# Designing an antibody Fv against a Parcubacteria HNH nuclease domain

This site asks a binder to cover greasy side chains while accommodating charged and polar groups right beside them, on a surface that is part helix and part loop. Burying the former tends to pay, while burying the latter without a partner tends to cost. The target is an HNH nuclease domain-containing protein from a Parcubacteria group bacterium.

Target sequence: MLYLAKDDFFYPMCNKDSYVLEHRLVVAKSLGRNLHRWEIVHHINHVKDDNRLQNLQLVSDDRHKQITILERRIVHLEKKNAALKAQLQKR

Starting Fv: VH: QVQLQESGPGLVAPSQSLSITCTVSGFSLTDYNVNWVRQPPGKGLEWLGMIYTNGGTDYNSALKSRLSISKDNSKSQVFLKMNSLHTDDTARYYCARFFRGAMDYWGQGTTVTVSS VL: DIVLTQSPASLSASVGETVTITCRASGNVYDLLAWYQQKQGKSPQLLVYYASRLLDGVPSRFSGSGSGTQYSLKINSLQPDDFGSYYCQHGFYRPLTFGGGTKLEIK

Backbone model:
Amino acid sequence: MLYLAKDDFFYPMCNKDSYVLEHRLVVAKSLGRNLHRWEIVHHINHVKDDNRLQNLQLVSDDRHKQITILERRIVHLEKKNAALKAQLQKR
Amino acid sequence: QVQLQESGPGLVAPSQSLSITCTVSGFSLTDYNVNWVRQPPGKGLEWLGMIYTNGGTDYNSALKSRLSISKDNSKSQVFLKMNSLHTDDTARYYCARFFRGAMDYWGQGTTVTVSS
Amino acid sequence: DIVLTQSPASLSASVGETVTITCRASGNVYDLLAWYQQKQGKSPQLLVYYASRLLDGVPSRFSGSGSGTQYSLKINSLQPDDFGSYYCQHGFYRPLTFGGGTKLEIK
């Protein structure tokens, strides 16, 4: 965890003791903005102290849910399209 | 299509103030932070500061007492003001768009000479 | 403040050679390390961000590597267009800082 002064632009990401998780700060610095509370930083190789930027992925809980919904819709539409194509071929 | 362009005074007397305007196009100042960087003749690059999308700022610690960065999102303009000029402030001044910890688009720069 | 030390400060090389420029940071910069090319009289141009990611349109003969405090820019098979000055820059701490530069000249 890293200490931030109260006048630091990234201070809103800190806990009550003025500390922020290192991996969250790395991603925030790369984006040049504070992270929202619902934004999760994931370690790609599952090594929790490997905070190299190439090992970090930003995951939005709301965006992840929307992607899942859209993927399910795509699968559904692809199945429907295949069925319609099969019906046209019987003609 | 992304462009940044600096406009400044050219020649300024010592102890006076410097004002430079960075006009941007092809992106919104509500979407990208903008940096100011200077380069004295024949020397390297020195970061001056950055204005964030929400209007917050960070400054070079050695110059912080003399610098002010502001912007007008609706006019697509970023402003640099530096007080109490010295001849050492003679440099080419750039604005540059922040991108993933770096600066992907730069203006052409404007030369400011501080001389009596 | 993070000090970035570039080596070498100047370098002479021939077209077709491979060169490597190094950048050492005084503290961990978490791969927020960029490389720029600057030709005389021109603005800097971004080559590499995130230590190893090539900006679109940059020739593949450029490559960045490194982590922590040690970073490198490698230029394979130098072309006439590659001569100029090169700077590293970190993006993690504030202030952002640049290395002192490396002047790459034709031999």
């Amino acid at each position: 965890m890293l200490y931030l002064a109260k006048d630091d632009f990234f201070y809103p990401m800190c806990n009550k003791d003025s500390y922020v998780l290192e991996h969250r700060l790395v991603v925030a610095k790369s984006l040049g903005r504070n992270l929202h509370r619902w934004e999760i930083v994931h370690h790609i190789n599952h090594v929790k102290d490997d905070n190299r930027l190439q090992n970090l992925q930003l995951v939005s809980d709301d965006r992840h849910k929307q992607i899942t919904i859209l993927e399910r819709r795509i699968v559904h539409l692809e199945k429907k399209n295949a069925a319609l194509k099969a019906q046209l071929q019987k003609r | 299509q992304v462009q940044l362009q600096e406009s400044g005074p050219g020649l300024v007397a010592p102890s006076q103030s410097l004002s430079i305007t960075c006009t941007v196009s092809g992106f919104s100042l509500t979407d990208y932070n903008v940096n100011w960087v200077r380069q004295p003749p024949g020397k390297g690059l020195e970061w001056l500061g950055m204005i964030y999308t929400n209007g917050g700022t960070d400054y070079n610690s050695a110059l912080k007492s003399r610098l002010s960065i502001s912007k007008d999102n609706s006019k697509s303009q970023v402003f640099l003001k530096m007080n109490s000029l010295h001849t050492d402030d003679t440099a080419r001044y750039y604005c540059a768009r922040f991108f993933r910890g770096a600066m992907d688009y730069w203006g052409q720069g404007t030369t400011v000479t501080v001389s009596s | 403040d993070i000090v970035l030390t570039q080596s070498p400060a100047s370098l002479s090389a021939s077209v077709g050679e491979t060169v490597t420029i190094t950048c050492r940071a005084s503290g961990n910069v978490y791969d927020l390390l960029a490389w720029y090319q600057q030709k005389q009289g021109k603005s800097p141009q971004l080559l590499v961000y995130y230590a190893s990611r090539l900006l679109d349109g940059v020739p593949s003969r450029f490559s960045g590597s490194g982590s922590g405090t040690q970073y490198s820019l490698k230029i394979n098979s130098l072309q006439p267009d590659d001569f100029g000055s090169y700077y590293c820059q970190h993006g993690f701490y504030r202030p952002l800082t640049f290395g002192g530069g490396t002047k790459l000249e034709i031999k």

All structures and binding effects here are computed, and only experiments could confirm them. Numbering runs sequentially along each chain, without an antibody scheme. Binder residues are labelled heavy-chain or light-chain, and all others are the target's. Each candidate is built on and compared with the working design, the best so far.

## The heavy-chain loops and CDR-L1

The variant with heavy-chain D58→S and G101→S shows a predicted gain in affinity. Heavy-chain 58, in CDR-H2, only grazes F9 either way, and heavy-chain 101, in CDR-H3, keeps its backbone hydrogen bond to the S30 backbone. The new contacts lie elsewhere: heavy-chain K64 forms a salt bridge with D7, heavy-chain F98 reaches L31, and light-chain Y30 meets N51. Removing an aspartate may ease the approach to acidic D7, though neither swap is tested alone. Both enter the working design.

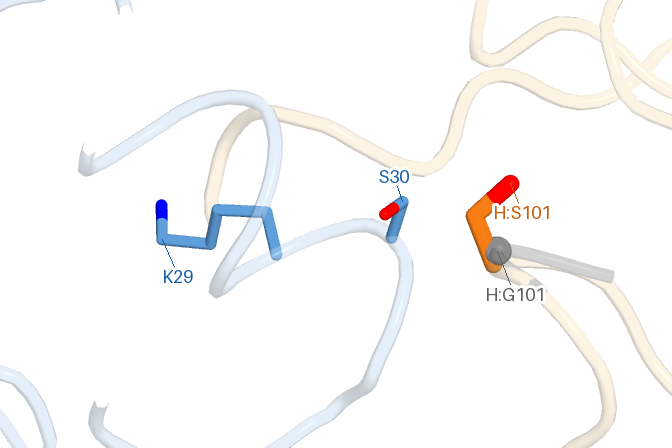
Heavy-chain G101→S beside target K29 and S30, with the old side chain gray, the new one orange and target residues blue. These views use one predicted model apiece and draw its polar contacts as dashes; the text follows the consensus of the predictions, so the two can differ.

Light-chain L33→F is predicted to make the binder more potent. Neither residue at this CDR-L1 position touches the target steadily, so contacts do not explain the gain. The larger ring might brace the loop from behind. The swap is kept.

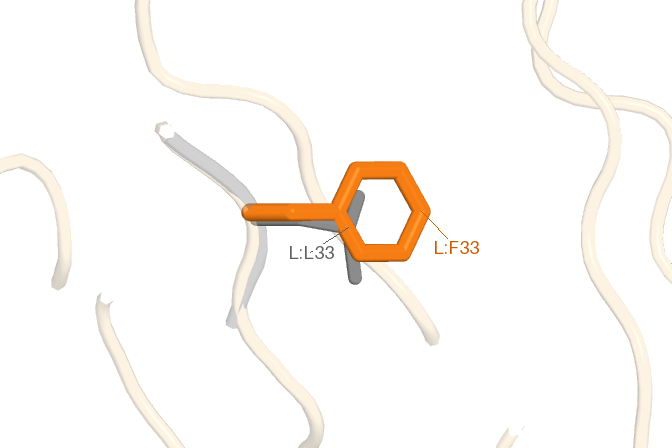
Light-chain L33→F, with no target residue near enough to draw.

## CDR-H2 and CDR-L3

The candidate with heavy-chain Y52→H and light-chain G91→T is a weaker binder in the model. The CDR-H2 tyrosine lies against F9 and G32, whereas histidine reaches only F9. In CDR-L3, threonine gives up the glycine's faint contact with K29. Heavy-chain N33 loses its hydrogen bond to the G32 backbone, heavy-chain F98 leaves S30, and the D7 salt bridge breaks. Light-chain D31 gains backbone partners at L53 and Q54, suggesting a tilt toward the light chain. Neither swap stays.

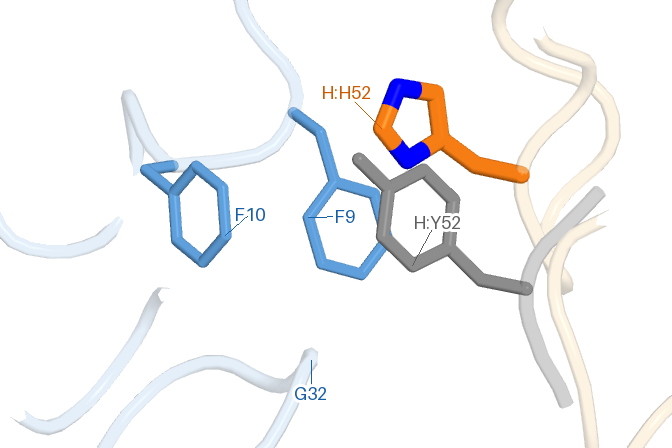
Heavy-chain Y52→H with target F9, F10 and G32.

Were the binder to take on heavy-chain Y52→V, the expected result would be a large loss of binding. No reliable pose emerges. A short, branched valine probably cannot span F9 and G32 as the flat ring does, and the tyrosine stays.

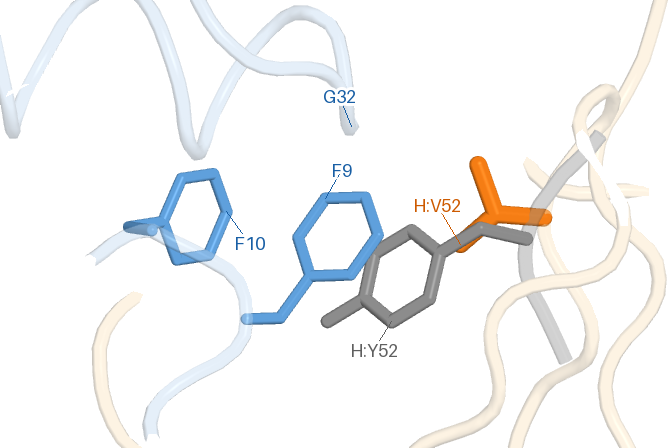
Heavy-chain Y52→V with target F9, F10 and G32.

Heavy-chain Y52→K with light-chain F92→Y is a large predicted loss, again without a dependable pose. Lysine puts a flexible, charged chain where a ring met F9. Light-chain F92 nestles among L2, L25, V26 and K29, where an added hydroxyl might lack a partner. Either could be responsible, and both are dropped.

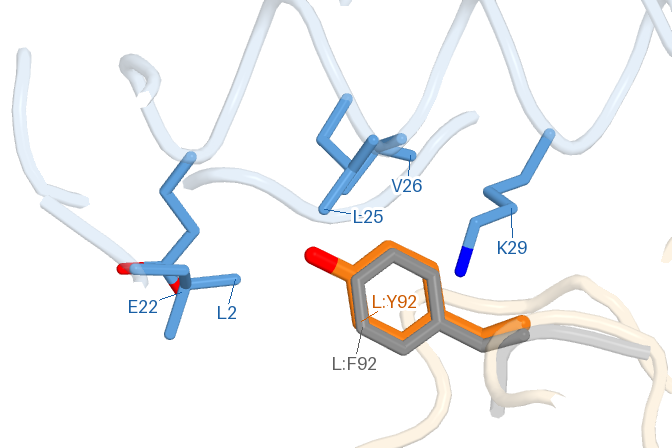
Light-chain F92→Y, overlaid on the earlier design's pose, with target L2, E22, L25, V26 and K29.

## Around K29 and S30

The modelling suggests that light-chain Y50→N with R94→Y strengthens binding. In CDR-L2, asparagine keeps the contact with L53 and gives up the one with S30. In CDR-L3, arginine holds a positive charge near K29, while tyrosine lies against both K29 and F10. Trading repulsion for packing is a plausible explanation, though the swaps share the credit. Both join the working design.

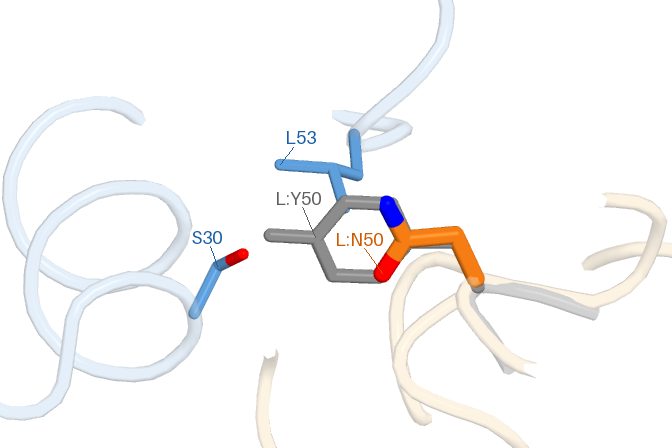
Light-chain Y50→N with target S30 and L53.

Light-chain L32→G gives a computed drop in affinity. This CDR-L1 leucine rests on K29 and S30, and glycine makes no lasting contact. The backbone bond from heavy-chain S101 to S30 also disappears, so the leucine may help seat this helix against both chains. It is retained.

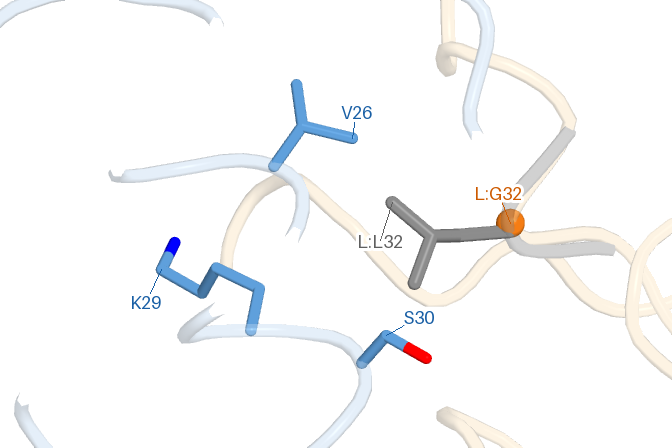
Light-chain L32→G with target V26, K29 and S30.

Heavy-chain N54→M with S101→Y is expected to leave the binder far less potent. The model cannot place this candidate convincingly. The CDR-H2 asparagine touches F9, and the serine sits close enough to S30 for their backbones to bond. A tyrosine may crowd that approach, but the methionine's effect cannot be separated out. Neither is adopted.

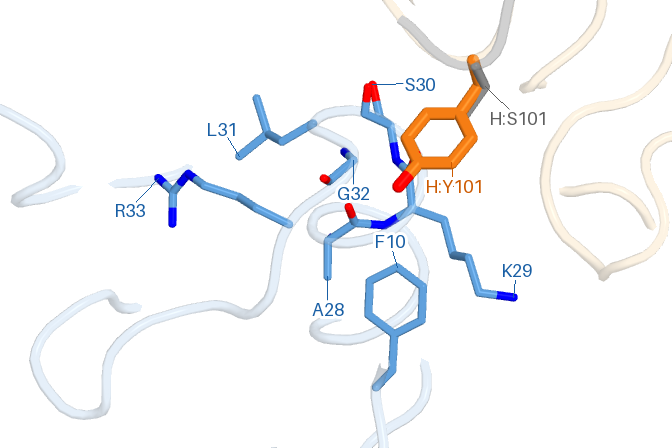
Heavy-chain S101→Y, overlaid on the earlier design's pose, with target F10 and A28 through R33.

The variant carrying heavy-chain R100→Y and light-chain S52→N is a roughly equivalent binder by prediction. Arginine and tyrosine both merely brush S30 and L31, and the new CDR-L2 asparagine only skims Q54. Such marginal contacts probably contribute little, and the working design stands.

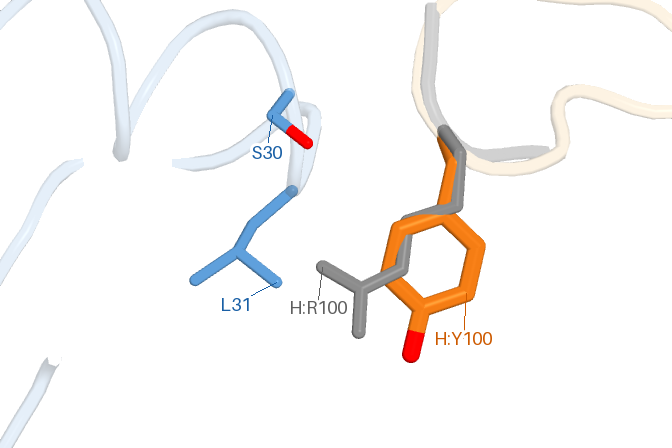
Heavy-chain R100→Y with target S30 and L31.

## The G32 and E22 sides

With heavy-chain N33→D and light-chain Y30→F, modelled binding would fall sharply. Each swap removes a hydrogen bond. The CDR-H1 asparagine bonds to the G32 backbone, plausibly as a donor, a role that charged aspartate cannot fill. Phenylalanine preserves the CDR-L1 packing on E22, V26 and N51 but has no hydroxyl for E22. The heavy chain also sheds contacts with G32, S30 and D7, which new bonds from light-chain D31 evidently do not offset. Both swaps are discarded.

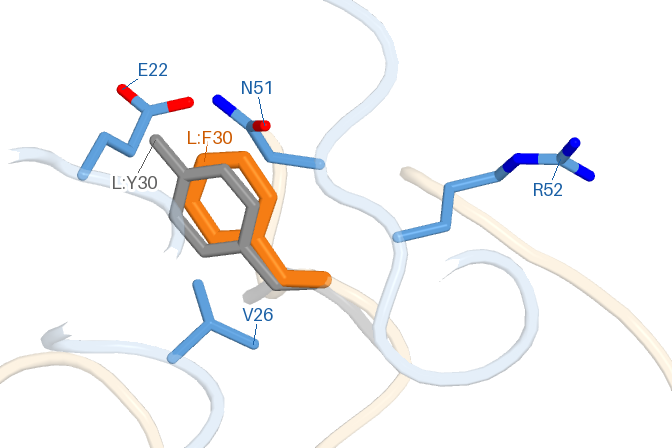
Light-chain Y30→F with target E22, V26, N51 and R52.

Heavy-chain Y52→I is a large computed loss for binding, with no trustworthy pose. In the working design the tyrosine now covers F10 as well as F9 and G32. Isoleucine fares like valine, suggesting that hydrophobicity alone is insufficient. The tyrosine remains.

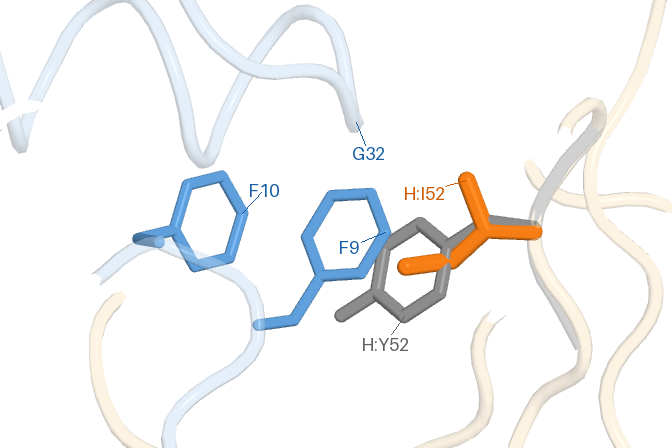
Heavy-chain Y52→I, overlaid on the earlier design's pose, with target F9, F10 and G32.

The prediction is that heavy-chain S58→G with light-chain Y30→R greatly weakens binding. Arginine makes a salt bridge to E22 and keeps the V26 contact and the backbone bond to L53, but loses the ring's packing on E22 and N51. Light-chain Y94 also slips off K29. Glycine forfeits a slight touch on F9 and may loosen CDR-H2. The new salt bridge does not rescue the pair, which is set aside.

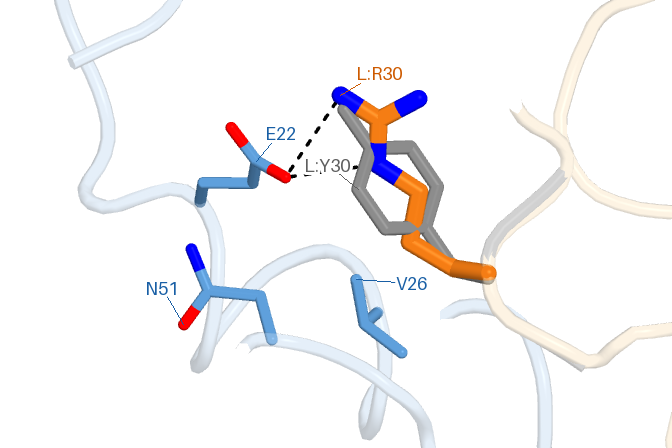
Light-chain Y30→R with target E22, V26 and N51, the old binder overlaid on the new pose.

## The F9 loop and the S30 backbone

Heavy-chain T57→F with S101→N shows a predicted decline in affinity. Despite its size, the CDR-H2 phenylalanine only grazes F9, as threonine does. Asparagine loses the backbone bond to S30. Together with the tyrosine candidate, this suggests limited room at heavy-chain 101, although neither test isolates the position. The pair is not kept.

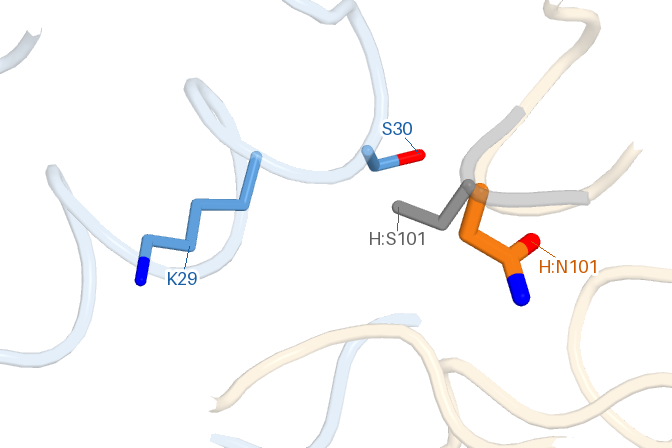
Heavy-chain S101→N with target K29 and S30.

Heavy-chain Y52→F with light-chain G91→S is expected to make the binder much less potent. Phenylalanine holds F9 but loses F10 and G32, while serine, like glycine, scarcely meets K29. As with the histidine candidate, the bonds to G32 and D7 break and light-chain D31 gains backbone partners. The tyrosine's hydroxyl may matter, but both candidates also replace light-chain G91, which could itself disturb the fit. Neither swap is retained.

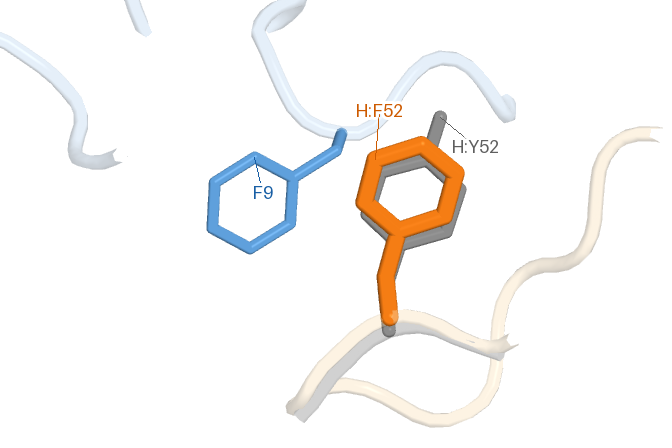
Heavy-chain Y52→F with target F9, the old binder overlaid on the new pose.

The heavy-chain Y52→N, light-chain Y94→K variant is a far weaker binder in the model. Asparagine reaches only F9. Lysine loses the packing on F10 and K29 and restores a positive charge to that position. Heavy-chain N54 leaves F9, light-chain F92 leaves L2, and the D7 salt bridge opens, although light-chain D31 again gains contacts. Both tyrosines stay.

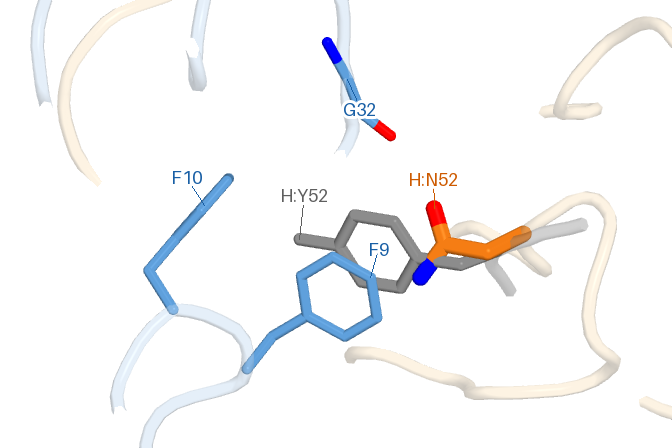
Heavy-chain Y52→N with target F9, F10 and G32.

## CDR-L2 and its neighbors

Were the binder to adopt heavy-chain R100→Y and light-chain N50→Y, predicted binding would weaken. Heavy-chain 100 stays marginal. The restored light-chain tyrosine packs against S30 and hydrogen-bonds to it, but the bonds from heavy-chain S101 to S30 and from light-chain D31 to Q54 vanish. Because the same heavy-chain swap appeared in a neutral pair, the likelier cause is the bulk at light-chain 50. Both are dropped.

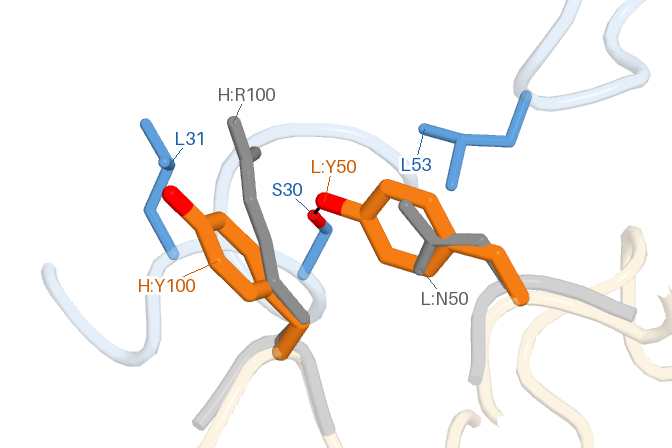
Light-chain N50→Y and heavy-chain R100→Y with target S30, L31 and L53.

Light-chain S52→T is computed to be about binding-neutral. Neither residue engages the target consistently, so the extra methyl group presumably has little to act on. Serine stays.

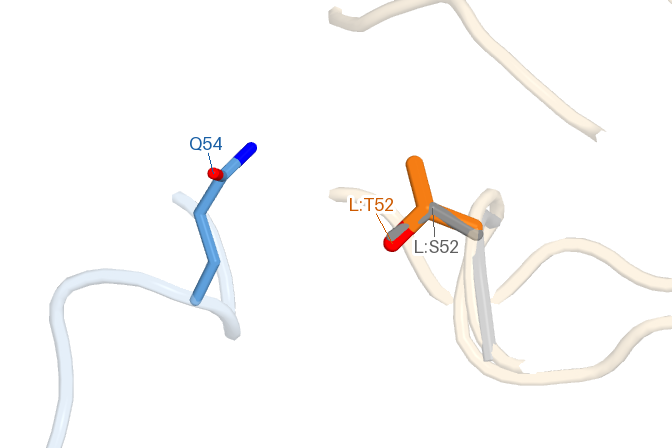
Light-chain S52→T with target Q54.

## What the target wants

The best design overall carries heavy-chain D58→S and G101→S with light-chain L33→F, Y50→N and R94→Y. It is predicted to bind far better than the start, with a confidently modelled interface.

Final Fv: VH: QVQLQESGPGLVAPSQSLSITCTVSGFSLTDYNVNWVRQPPGKGLEWLGMIYTNGGTSYNSALKSRLSISKDNSKSQVFLKMNSLHTDDTARYYCARFFRSAMDYWGQGTTVTVSS VL: DIVLTQSPASLSASVGETVTITCRASGNVYDLFAWYQQKQGKSPQLLVYNASRLLDGVPSRFSGSGSGTQYSLKINSLQPDDFGSYYCQHGFYYPLTFGGGTKLEIK

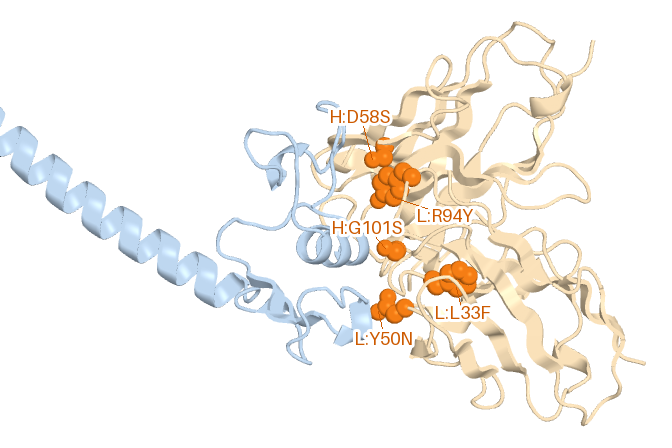
The whole final complex, with the target pale blue, the binder pale orange and side chains that differ from the start as orange spheres.

The predictions favor tyrosine at heavy-chain 52, spanning F9, F10 and G32. Every candidate replacing it fares worse, though only valine and isoleucine are tested alone. Around it, they favor an amide at heavy-chain 33 for the G32 backbone and a small serine at heavy-chain 101, whose backbone bonds to S30. Heavy-chain N54 on F9, F98 across S30 to G32, and K64 paired with D7 complete that side.

On the light chain, they favor tyrosine at 30 to cover and hydrogen-bond E22, leucine at 32 against K29 and S30, and phenylalanine at 92 in the hydrophobic patch around L25. A neutral aromatic suits light-chain 94, a compact asparagine suits light-chain 50, and phenylalanine helps at light-chain 33 without a steady contact. Heavy-chain 100 and light-chain 52 appear tolerant.

The predictions argue against positive charge near K29, extra bulk near S30, and trading well-packed rings for isolated polar contacts. Much of this rests on paired swaps, so those preferences are less certain than the single-swap results.